# Fitting a nanobody to a β-sheet face of an enoyl-CoA hydratase

The outer face of a β-sheet poses a chemical problem for a binder. It offers no deep pocket, and its hydrophobic side chains lie among charged ones, so covering the first risks burying the second without partners. Here the face belongs to an (R)-specific enoyl-CoA hydratase from the Chryseobacterium group, and the binder is a nanobody. All structures and effects on binding are computational judgments, drawn from predicted interfaces rather than measurements.

Target sequence: MILSLNQIFQHQFTVDSTVYEGFKEIFQDKNALHTNEEFAKKKGFAGKVMHGNILNGFISYFIGELLPTDEMMILSQSINFKNPVYLNDILEFEAIVIEQSEAVKVDLMKFKFVNSALKTVASGKIQIKELI

Starting nanobody: QVQLVESGGGLAQAGGSLRLSCAASGRTSSLTINAWFRQPPGKEREFVAAGLVWNGRTYYADSVKGRFTISRDNAKNTVYLQMNSLKPEDTAVYYCAAGTWIGGRKAEDYQYWGQGTQVTVSS

In silico complex, binder last:
Amino acid sequence: MILSLNQIFQHQFTVDSTVYEGFKEIFQDKNALHTNEEFAKKKGFAGKVMHGNILNGFISYFIGELLPTDEMMILSQSINFKNPVYLNDILEFEAIVIEQSEAVKVDLMKFKFVNSALKTVASGKIQIKELI
Amino acid sequence: QVQLVESGGGLAQAGGSLRLSCAASGRTSSLTINAWFRQPPGKEREFVAAGLVWNGRTYYADSVKGRFTISRDNAKNTVYLQMNSLKPEDTAVYYCAAGTWIGGRKAEDYQYWGQGTQVTVSS
């Protein structure tokens, strides 16, 4: 196994305008919650809310670029959205290997994104196959 | 196991300063976050400050932001709380806490606790 039990990964992500505009234009999710400040404020948010699935893009980057090998494939993942993300929020990401199956070369990781108020914005699990 | 021991509490005048220390011992390499909580007389324990081990990012309760500073000396495995511009409302037992997983503002997010040190601020 390339990964180890209890191995921890940490990274800082930012939902900047490039990420937001890119996600919106590529995937065409222009819901008013994500694009209209006044609409979002009337619903009780501080402003337009970033697309939750941007965080899955960050997870894809983590698995593809930040692991000690690029010979990995995501088998499954789950994500629970706990608090809204706003433009230019700086998110602390942490992931830990909590289970391993050496026979089939699969790792189970848990992860969390935390905002500048030390509140969880999302958490979940990632199951990956080591392709070695 | 991790053990935490606070020191530096005592009596201060309003507008004064105190520096709290939290010495960590044991298996400290597994820690990812350090925090300070306080319990004012007759009130529940409340969040004061936190710092991430890996990048040094810090967080503060609104009531202390700009007056208190959390820091760490990695060589000594010691966390500090510099408390400036003290107010009578800062009177509390101060606890240091630590976690092996990124915590939040809730006491339940933290696995290790010190015994506490009293801070009293008189007018």
């Amino acid at each position: 196994m390339i990964l180890s039990l209890n191995q921890i990964f940490q990274h800082q992500f930012t939902v900047d305008s490039t990420v937001y505009e890119g996600f919106k234009e590529i995937f065409q999710d222009k819901n008013a919650l994500h694009t209209n400040e006044e609409f979002a404020k009337k619903k009780g948010f501080a402003g337009k809310v970033m697309h939750g699935n941007i965080l899955n893009g960050f997870i894809s980057y983590f698995i593809g670029e930040l692991l000690p090998t690029d010979e990995m494939m995501i088998l499954s993942q789950s994500i629970n959205f706990k608090n809204p993300v706003y433009l230019n929020d700086i998110l602390e990401f942490e992931a830990i290997v909590i289970e391993q199956s050496e026979a089939v070369k699969v790792d189970l990781m848990k992860f969390k994104f935390v905002n500048s108020a030390l509140k969880t914005v999302a958490s979940g699990k990632i199951q990956i196959k080591e392709l070695i | 196991q991790v053990q935490l021991v606070e020191s530096g509490g005592g009596l201060a005048q309003a507008g004064g300063s105190l520096r709290l220390s939290c010495a960590a011992s044991g298996r400290t390499s597994s820690l990812t976050i350090n925090a300070w909580f306080r319990q004012p007389p007759g009130k529940e324990r409340e969040f004061v400050a936190a710092g991430l081990v890996w990048n040094g990012r810090t967080y503060y309760a609104d009531s202390v932001k700009g007056r208190f500073t959390i820091s760490r000396d990695n060589a000594k495995n010691t966390v500090y709380l510099q408390m400036n511009s003290l107010k009578p409302e800062d009177t509390a037992v101060y606890y240091c806490a630590a976690g092996t997983w990124i915590g939040g503002r809730k006491a339940e997010d933290y696995q290790y606790w010190g015994q506490g040190t009293q801070v009293t601020v008189s007018s």

Residues are numbered sequentially along each chain, without an antibody numbering scheme. The site comprises strands bearing target Gln10, Glu92, Glu94 and Lys112, and a loop containing target Leu118. Each mutant is built from the running best, initially the starting nanobody, and compared with it.

## 1. L52F

The CDR2 replacement L52F makes the modelled interaction much weaker. Binder Leu52 rests against target Glu92, whereas the phenylalanine mutant has no reliable predicted placement. A rigid ring may be too bulky beside this glutamate. Leucine stays.

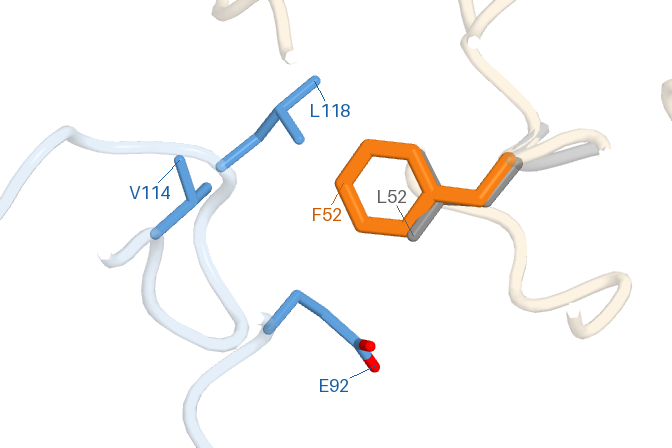
L52F near target Glu92, Val114 and Leu118, with the old side chain gray, the new one orange and target residues blue. The close-ups each come from a single predicted structure, whose polar contacts are dashed; the text counts only contacts that most of the models share.

## 2. T100N, G103S and Q111D

With T100N, G103S and Q111D in CDR3, predicted affinity falls sharply. Binder Thr100 only grazes target Ile96, Gly103 grazes target Leu118, and Gln111 has no persistent contact. The mutant cannot be placed with confidence, and these faint contacts do not explain why.

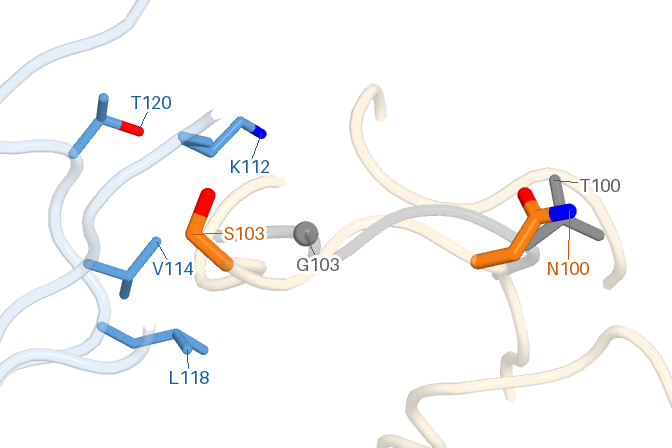
T100N and G103S, overlaid on the earlier pose, near target Lys112, Val114, Leu118 and Thr120.

## 3. T32I

T32I, in CDR1, scores far below the running best. Binder Thr32 lies against target Ile8 and Glu94, but with isoleucine the binding arrangement becomes uncertain. The replacement keeps the β-branch while exchanging a hydroxyl for a larger hydrocarbon group, probably a poor neighbour for a carboxylate.

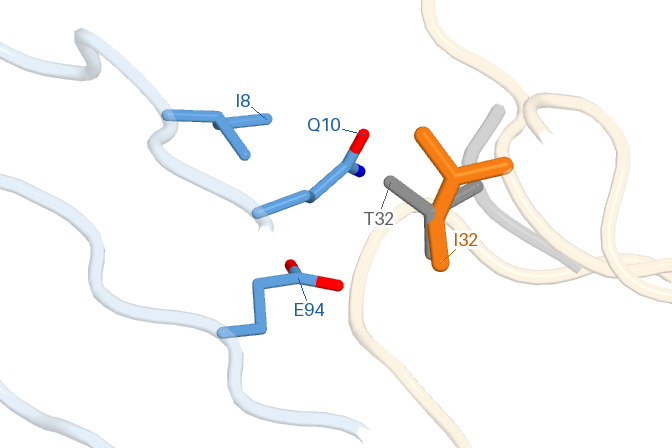
T32I beside target Ile8, Gln10 and Glu94.

## 4. I102V, G103L and G104K

Together, I102V, G103L and G104K are predicted to destabilize the complex severely. Binder Ile102 hydrogen-bonds through its backbone to target Glu94 and Lys112, and also contacts target Val114. The two glycines after it merely brush target Leu118. No dependable pose remains. Losing both glycines could distort CDR3, although the replacements cannot be judged separately.

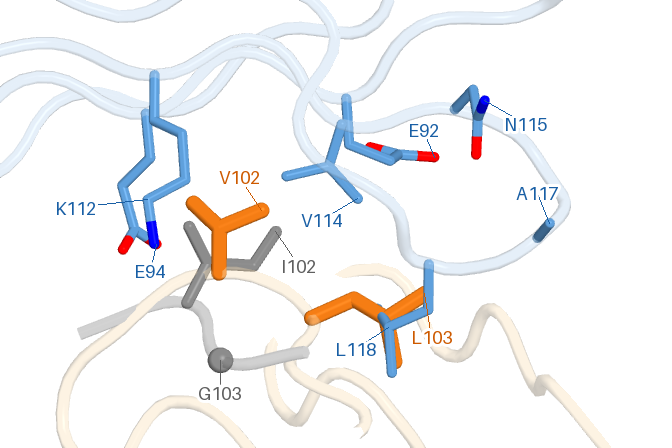
I102V and G103L, overlaid on the earlier pose, near target Glu94, Lys112, Val114 and Leu118.

## 5. Y59L

Y59L, in CDR2, weakens the modelled interaction. Binder Tyr59 lies against target Ser116 and Leu118, while leucine meets Ala117 and Leu118 instead. Binder Phe47 and Arg105 both lose contact with that Leu118, and Arg105 also loses its hydrogen bond to the target Ala117 backbone. The broad ring seems to help seat this loop against several binder residues, so tyrosine is retained.

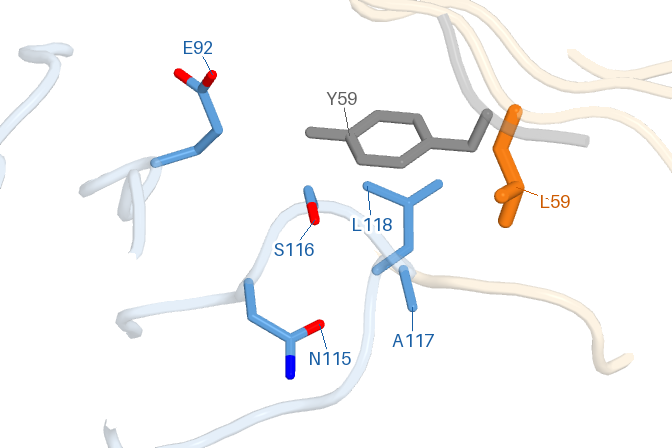
Y59L beside target Ser116, Ala117 and Leu118.

## 6. W54L, W101R and R105F

Predicted affinity falls steeply with W54L, W101R and R105F. Binder Trp54 covers target Gln10 and His11, Trp101 spans target Glu94 to Ile96 and Lys110 to Lys112, and Arg105 hydrogen-bonds to the target Ala117 backbone. The mutant finds no convincing orientation. It gives up two large rings and a hydrogen-bond donor at once, leaving each loss's share unknown.

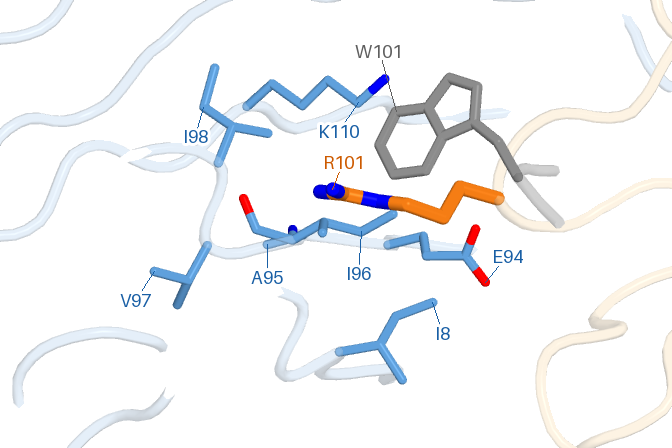
W101R, overlaid on the earlier pose, near target Glu94, Ile96 and Lys110.

## 7. T32Y

T32Y makes the modelled interaction far weaker. The threonine's contacts with target Ile8 and Glu94 give way to an unresolved interface. Tyrosine has a hydroxyl but carries it at the end of a large ring. Taken with T32I, this suggests that position 32 has little spare room.

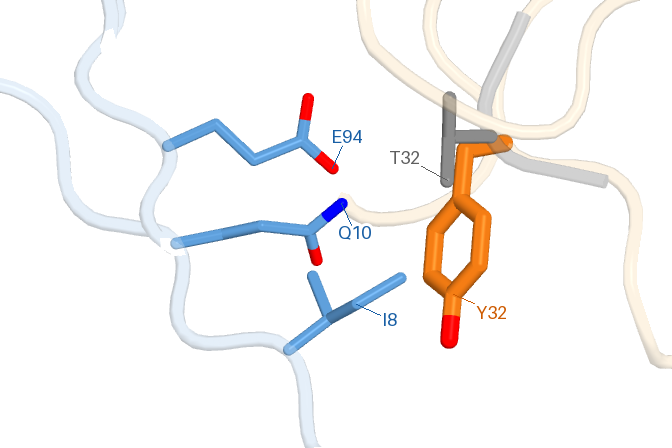
T32Y beside target Ile8, Gln10 and Glu94.

## 8. W101F

W101F is predicted to stabilize the complex. Binder Phe101 meets the same target residues as tryptophan: Glu94, Ala95, Ile96, Lys110, Phe111 and Lys112. The smaller ring may settle more easily against the isoleucine and the hydrocarbon stems of the lysines, though the unchanged contacts cannot establish this. This mutant becomes the running best.

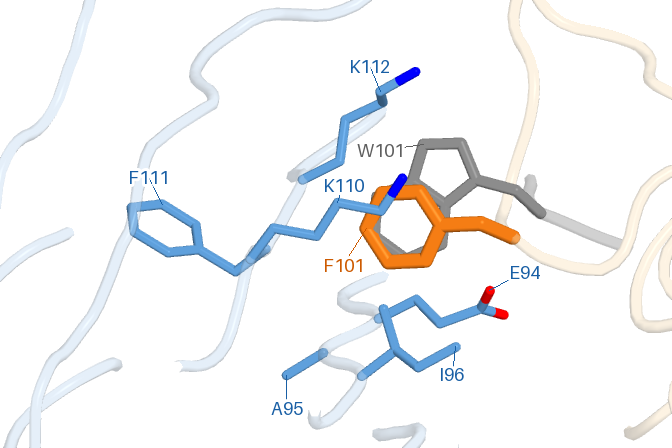
W101F among target Glu94, Ile96, Lys110 and Lys112.

## 9. R57K, F101Y and G103Q

The mutant carrying R57K, F101Y and G103Q scores far below the running best. Binder Arg57, in CDR2, forms a salt bridge with target Glu92 and contacts target Ile90 and Ser116. Phe101 covers the patch around target Ile96, and Gly103 skirts target Lys112 and Leu118. Afterwards the placement is unreliable. Lysine lacks arginine's flat, branched tip, tyrosine adds a hydroxyl and glutamine adds bulk; any could be responsible.

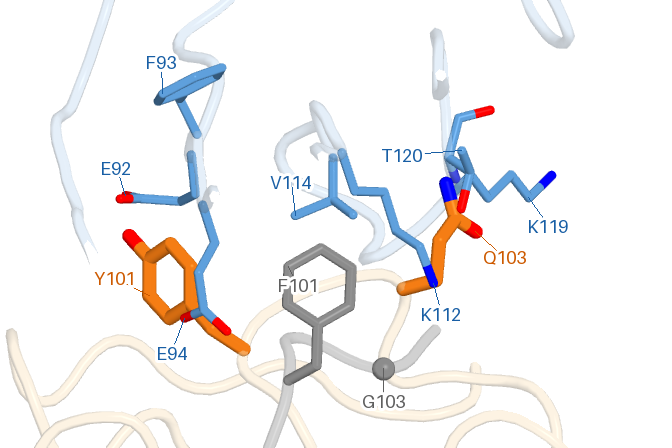
F101Y and G103Q, overlaid on the earlier pose, near target Glu94, Lys112 and Val114.

## 10. D109I

D109I, in CDR3, brings a large fall in predicted affinity. Binder Asp109 makes only marginal contact with target Lys112, yet the isoleucine mutant has no trustworthy pose. A negative charge may help near this lysine even without close pairing, or the aspartate may support the loop's shape.

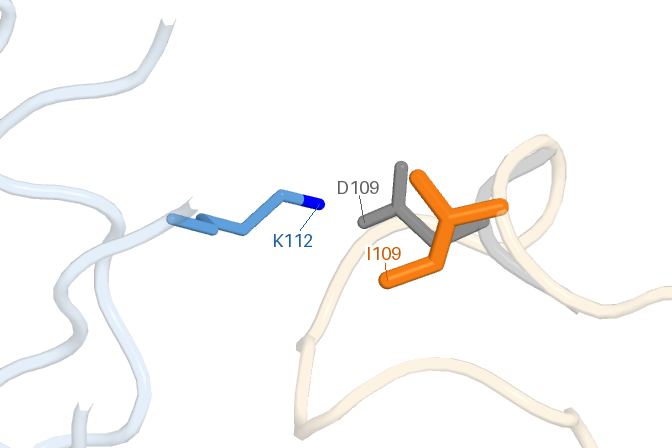
D109I, overlaid on the earlier pose, beside target Lys112.

## 11. Y110H

Y110H is predicted to destabilize the complex greatly. Binder Tyr110 scarcely reaches target Leu118, so direct contact does not explain why the histidine mutant lacks a settled placement. The tyrosine might instead brace CDR3 from within.

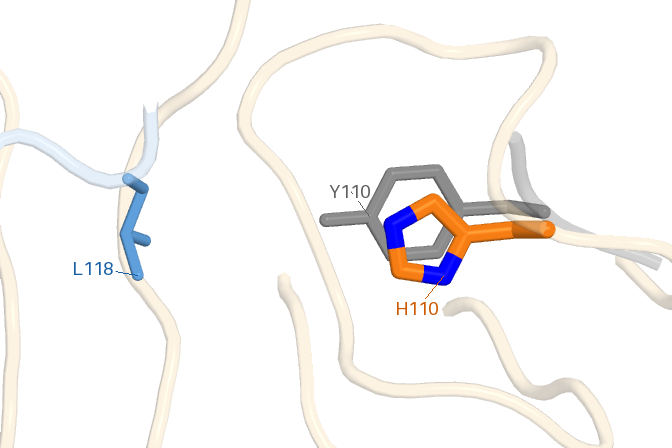
Y110H near target Leu118.

## 12. G103V

With G103V alone, the modelled interaction gets much weaker. Binder Gly103 sits just within reach of target Lys112 and Leu118, and valine leaves the complex poorly defined. A branch so near the backbone may crowd this spot or restrict the loop's conformation.

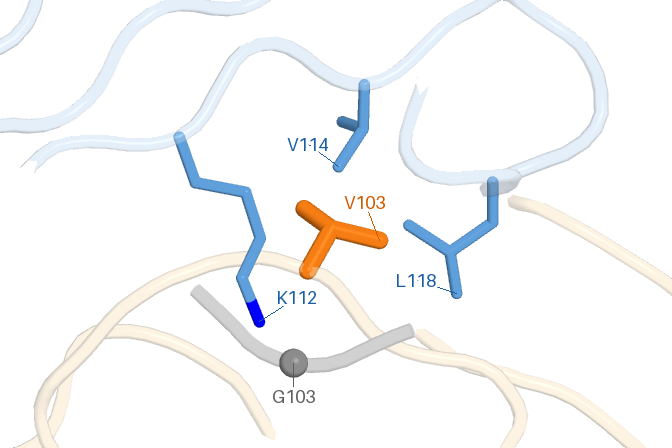
G103V, overlaid on the earlier pose, near target Lys112, Val114 and Leu118.

## 13. N34T, I102L and D109E

Predicted affinity rises with N34T, I102L and D109E. Binder position 34, in CDR1, makes no lasting target contact before or after. Leu102 preserves isoleucine's backbone hydrogen bonds to target Glu94 and Lys112 and its contact with target Val114, although Phe101 loses touch with target Ala95.

Glu109, one methylene longer than aspartate, now forms a salt bridge with target Lys112. That is a plausible source of the gain and fits the result of D109I, but no mutant isolates it. All three replacements enter the running best.

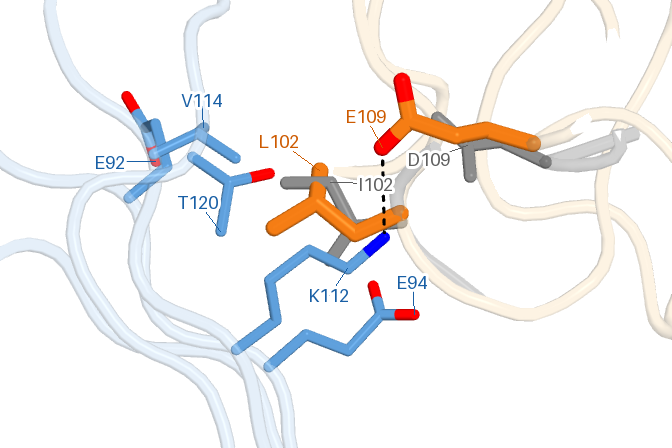
I102L and D109E near target Glu94, Lys112 and Val114.

## 14. G103A

G103A scores above the running best and is carried forward. Like glycine, binder Ala103 only brushes target Lys112, Val114 and Leu118. Elsewhere, Phe101 regains target Ala95 while Thr32 loses target Ile8. A methyl group may steady the loop without the crowding suspected for valine. Serine, leucine and glutamine appeared here only alongside other replacements, so their individual effects remain unknown.

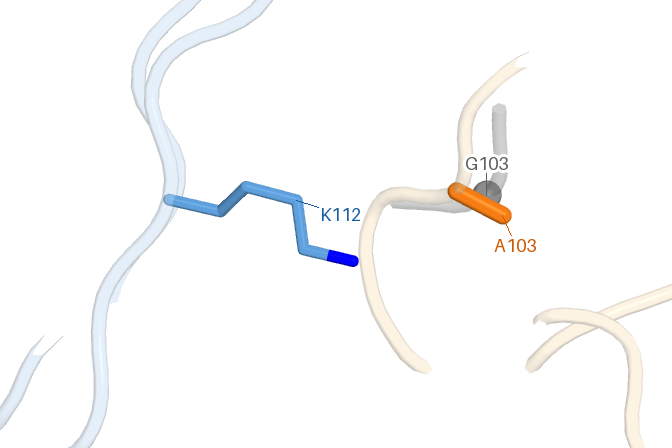
G103A near target Lys112.

## 15. N55D

The CDR2 replacement N55D weakens the modelled interaction drastically. Binder Asn55 hydrogen-bonds to target Glu92. Aspartate has nearly the same shape but substitutes a negative charge for the amide donor, probably repelling the glutamate. Binder Trp54 loses target His11 and Arg57 loses target Ile90. A new hydrogen bond from binder Glu109 to target Thr120 does not compensate.

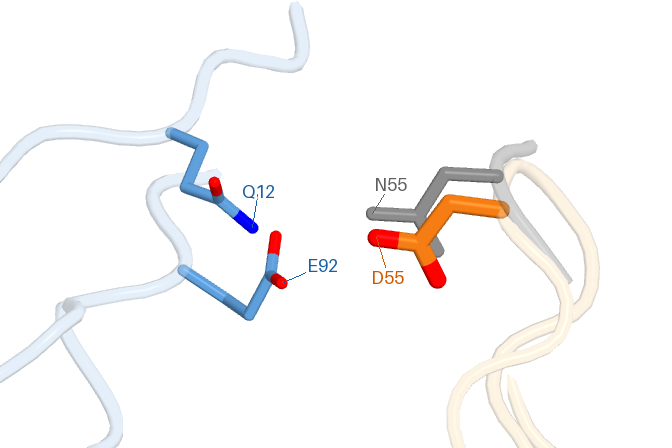
N55D near target Gln12 and Glu92.

## 16. W54A

W54A lowers predicted affinity. The binder's indole ring lies across target Gln10 and His11, whereas alanine hardly reaches Gln10. Binder Arg57 again loses target Ile90, and Glu109 again gains a hydrogen bond to target Thr120. The ring's coverage of this strand appears useful, and tryptophan stays.

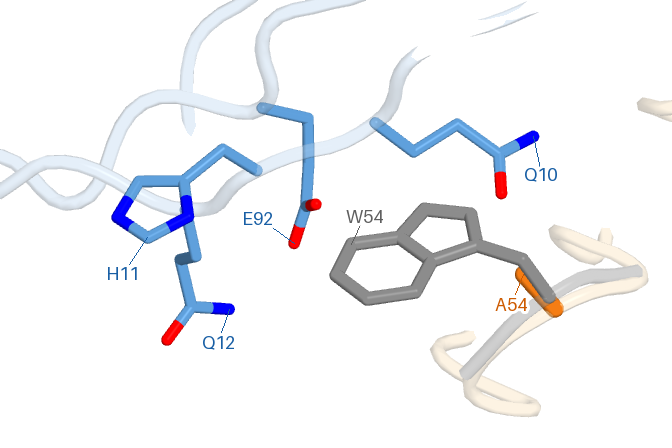
W54A near target Gln10, His11, Gln12 and Glu92.

## 17. S30A, T32S and N55V

Combining S30A, T32S and N55V is predicted to destabilize the complex. Binder position 30 stays clear of the target. In the running best, Thr32 both hydrogen-bonds to and rests against target Glu94; serine keeps only the hydrogen bond. Val55 loses asparagine's bond to target Glu92.

Binder Arg57 nestles against target Glu92 but leaves Ile90, Trp54 leaves target His11, and Glu109 bonds to target Thr120. Losing the amide fits the N55D result, but the blame cannot be apportioned. None of these replacements is kept.

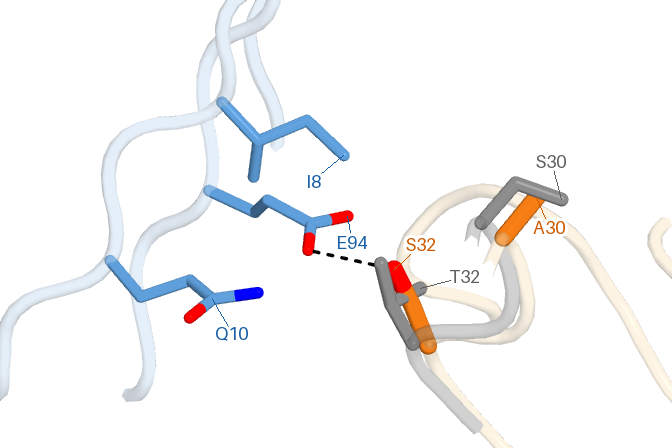
T32S and S30A near target Ile8, Gln10 and Glu94.

## The resulting design

The best design overall is mutant 14, which carries N34T, W101F, I102L, G103A and D109E. It scores far above the starting nanobody, and its interface is predicted with confidence.

Final nanobody: QVQLVESGGGLAQAGGSLRLSCAASGRTSSLTITAWFRQPPGKEREFVAAGLVWNGRTYYADSVKGRFTISRDNAKNTVYLQMNSLKPEDTAVYYCAAGTFLAGRKAEEYQYWGQGTQVTVSS

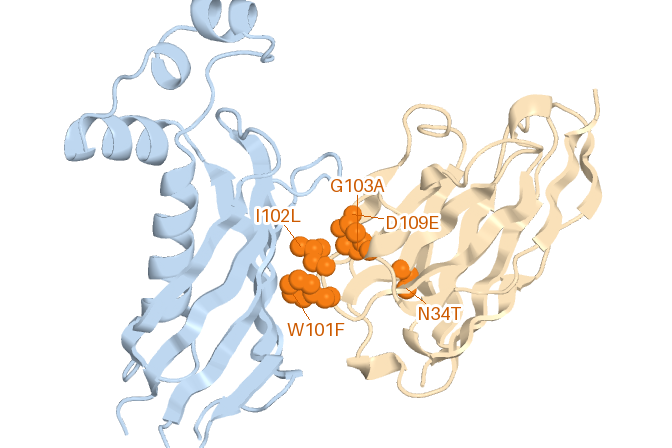
The final complex, with the target pale blue, the binder pale orange and side chains that differ from the start shown as orange spheres.

## What this target asks of a binder

The predictions favor a closely fitted CDR3 across the sheet. Binder position 101 suits an aromatic ring over target Ile96, Lys110 and Lys112, with phenylalanine preferred to tryptophan. Position 102 holds an aliphatic side chain against target Val114 while its backbone bonds to target Glu94 and Lys112. Position 103 does best with alanine.

They also favor a partner for each central charge: binder Asn55 and Arg57 for target Glu92, a small hydroxyl-bearing residue such as Thr32 for target Glu94, and an acid at 109 for target Lys112. At the edges, binder Trp54 covers target Gln10 and His11, while Ile33, Phe47, Tyr59 and Arg105 gather around target Leu118.

The modelled outcomes argue against extra bulk at binder positions 32 and 52, valine at 103, a negative charge at 55 and a hydrophobic residue at 109. They also discourage shrinking Trp54, Tyr59 or Tyr110, even though the last scarcely meets the target.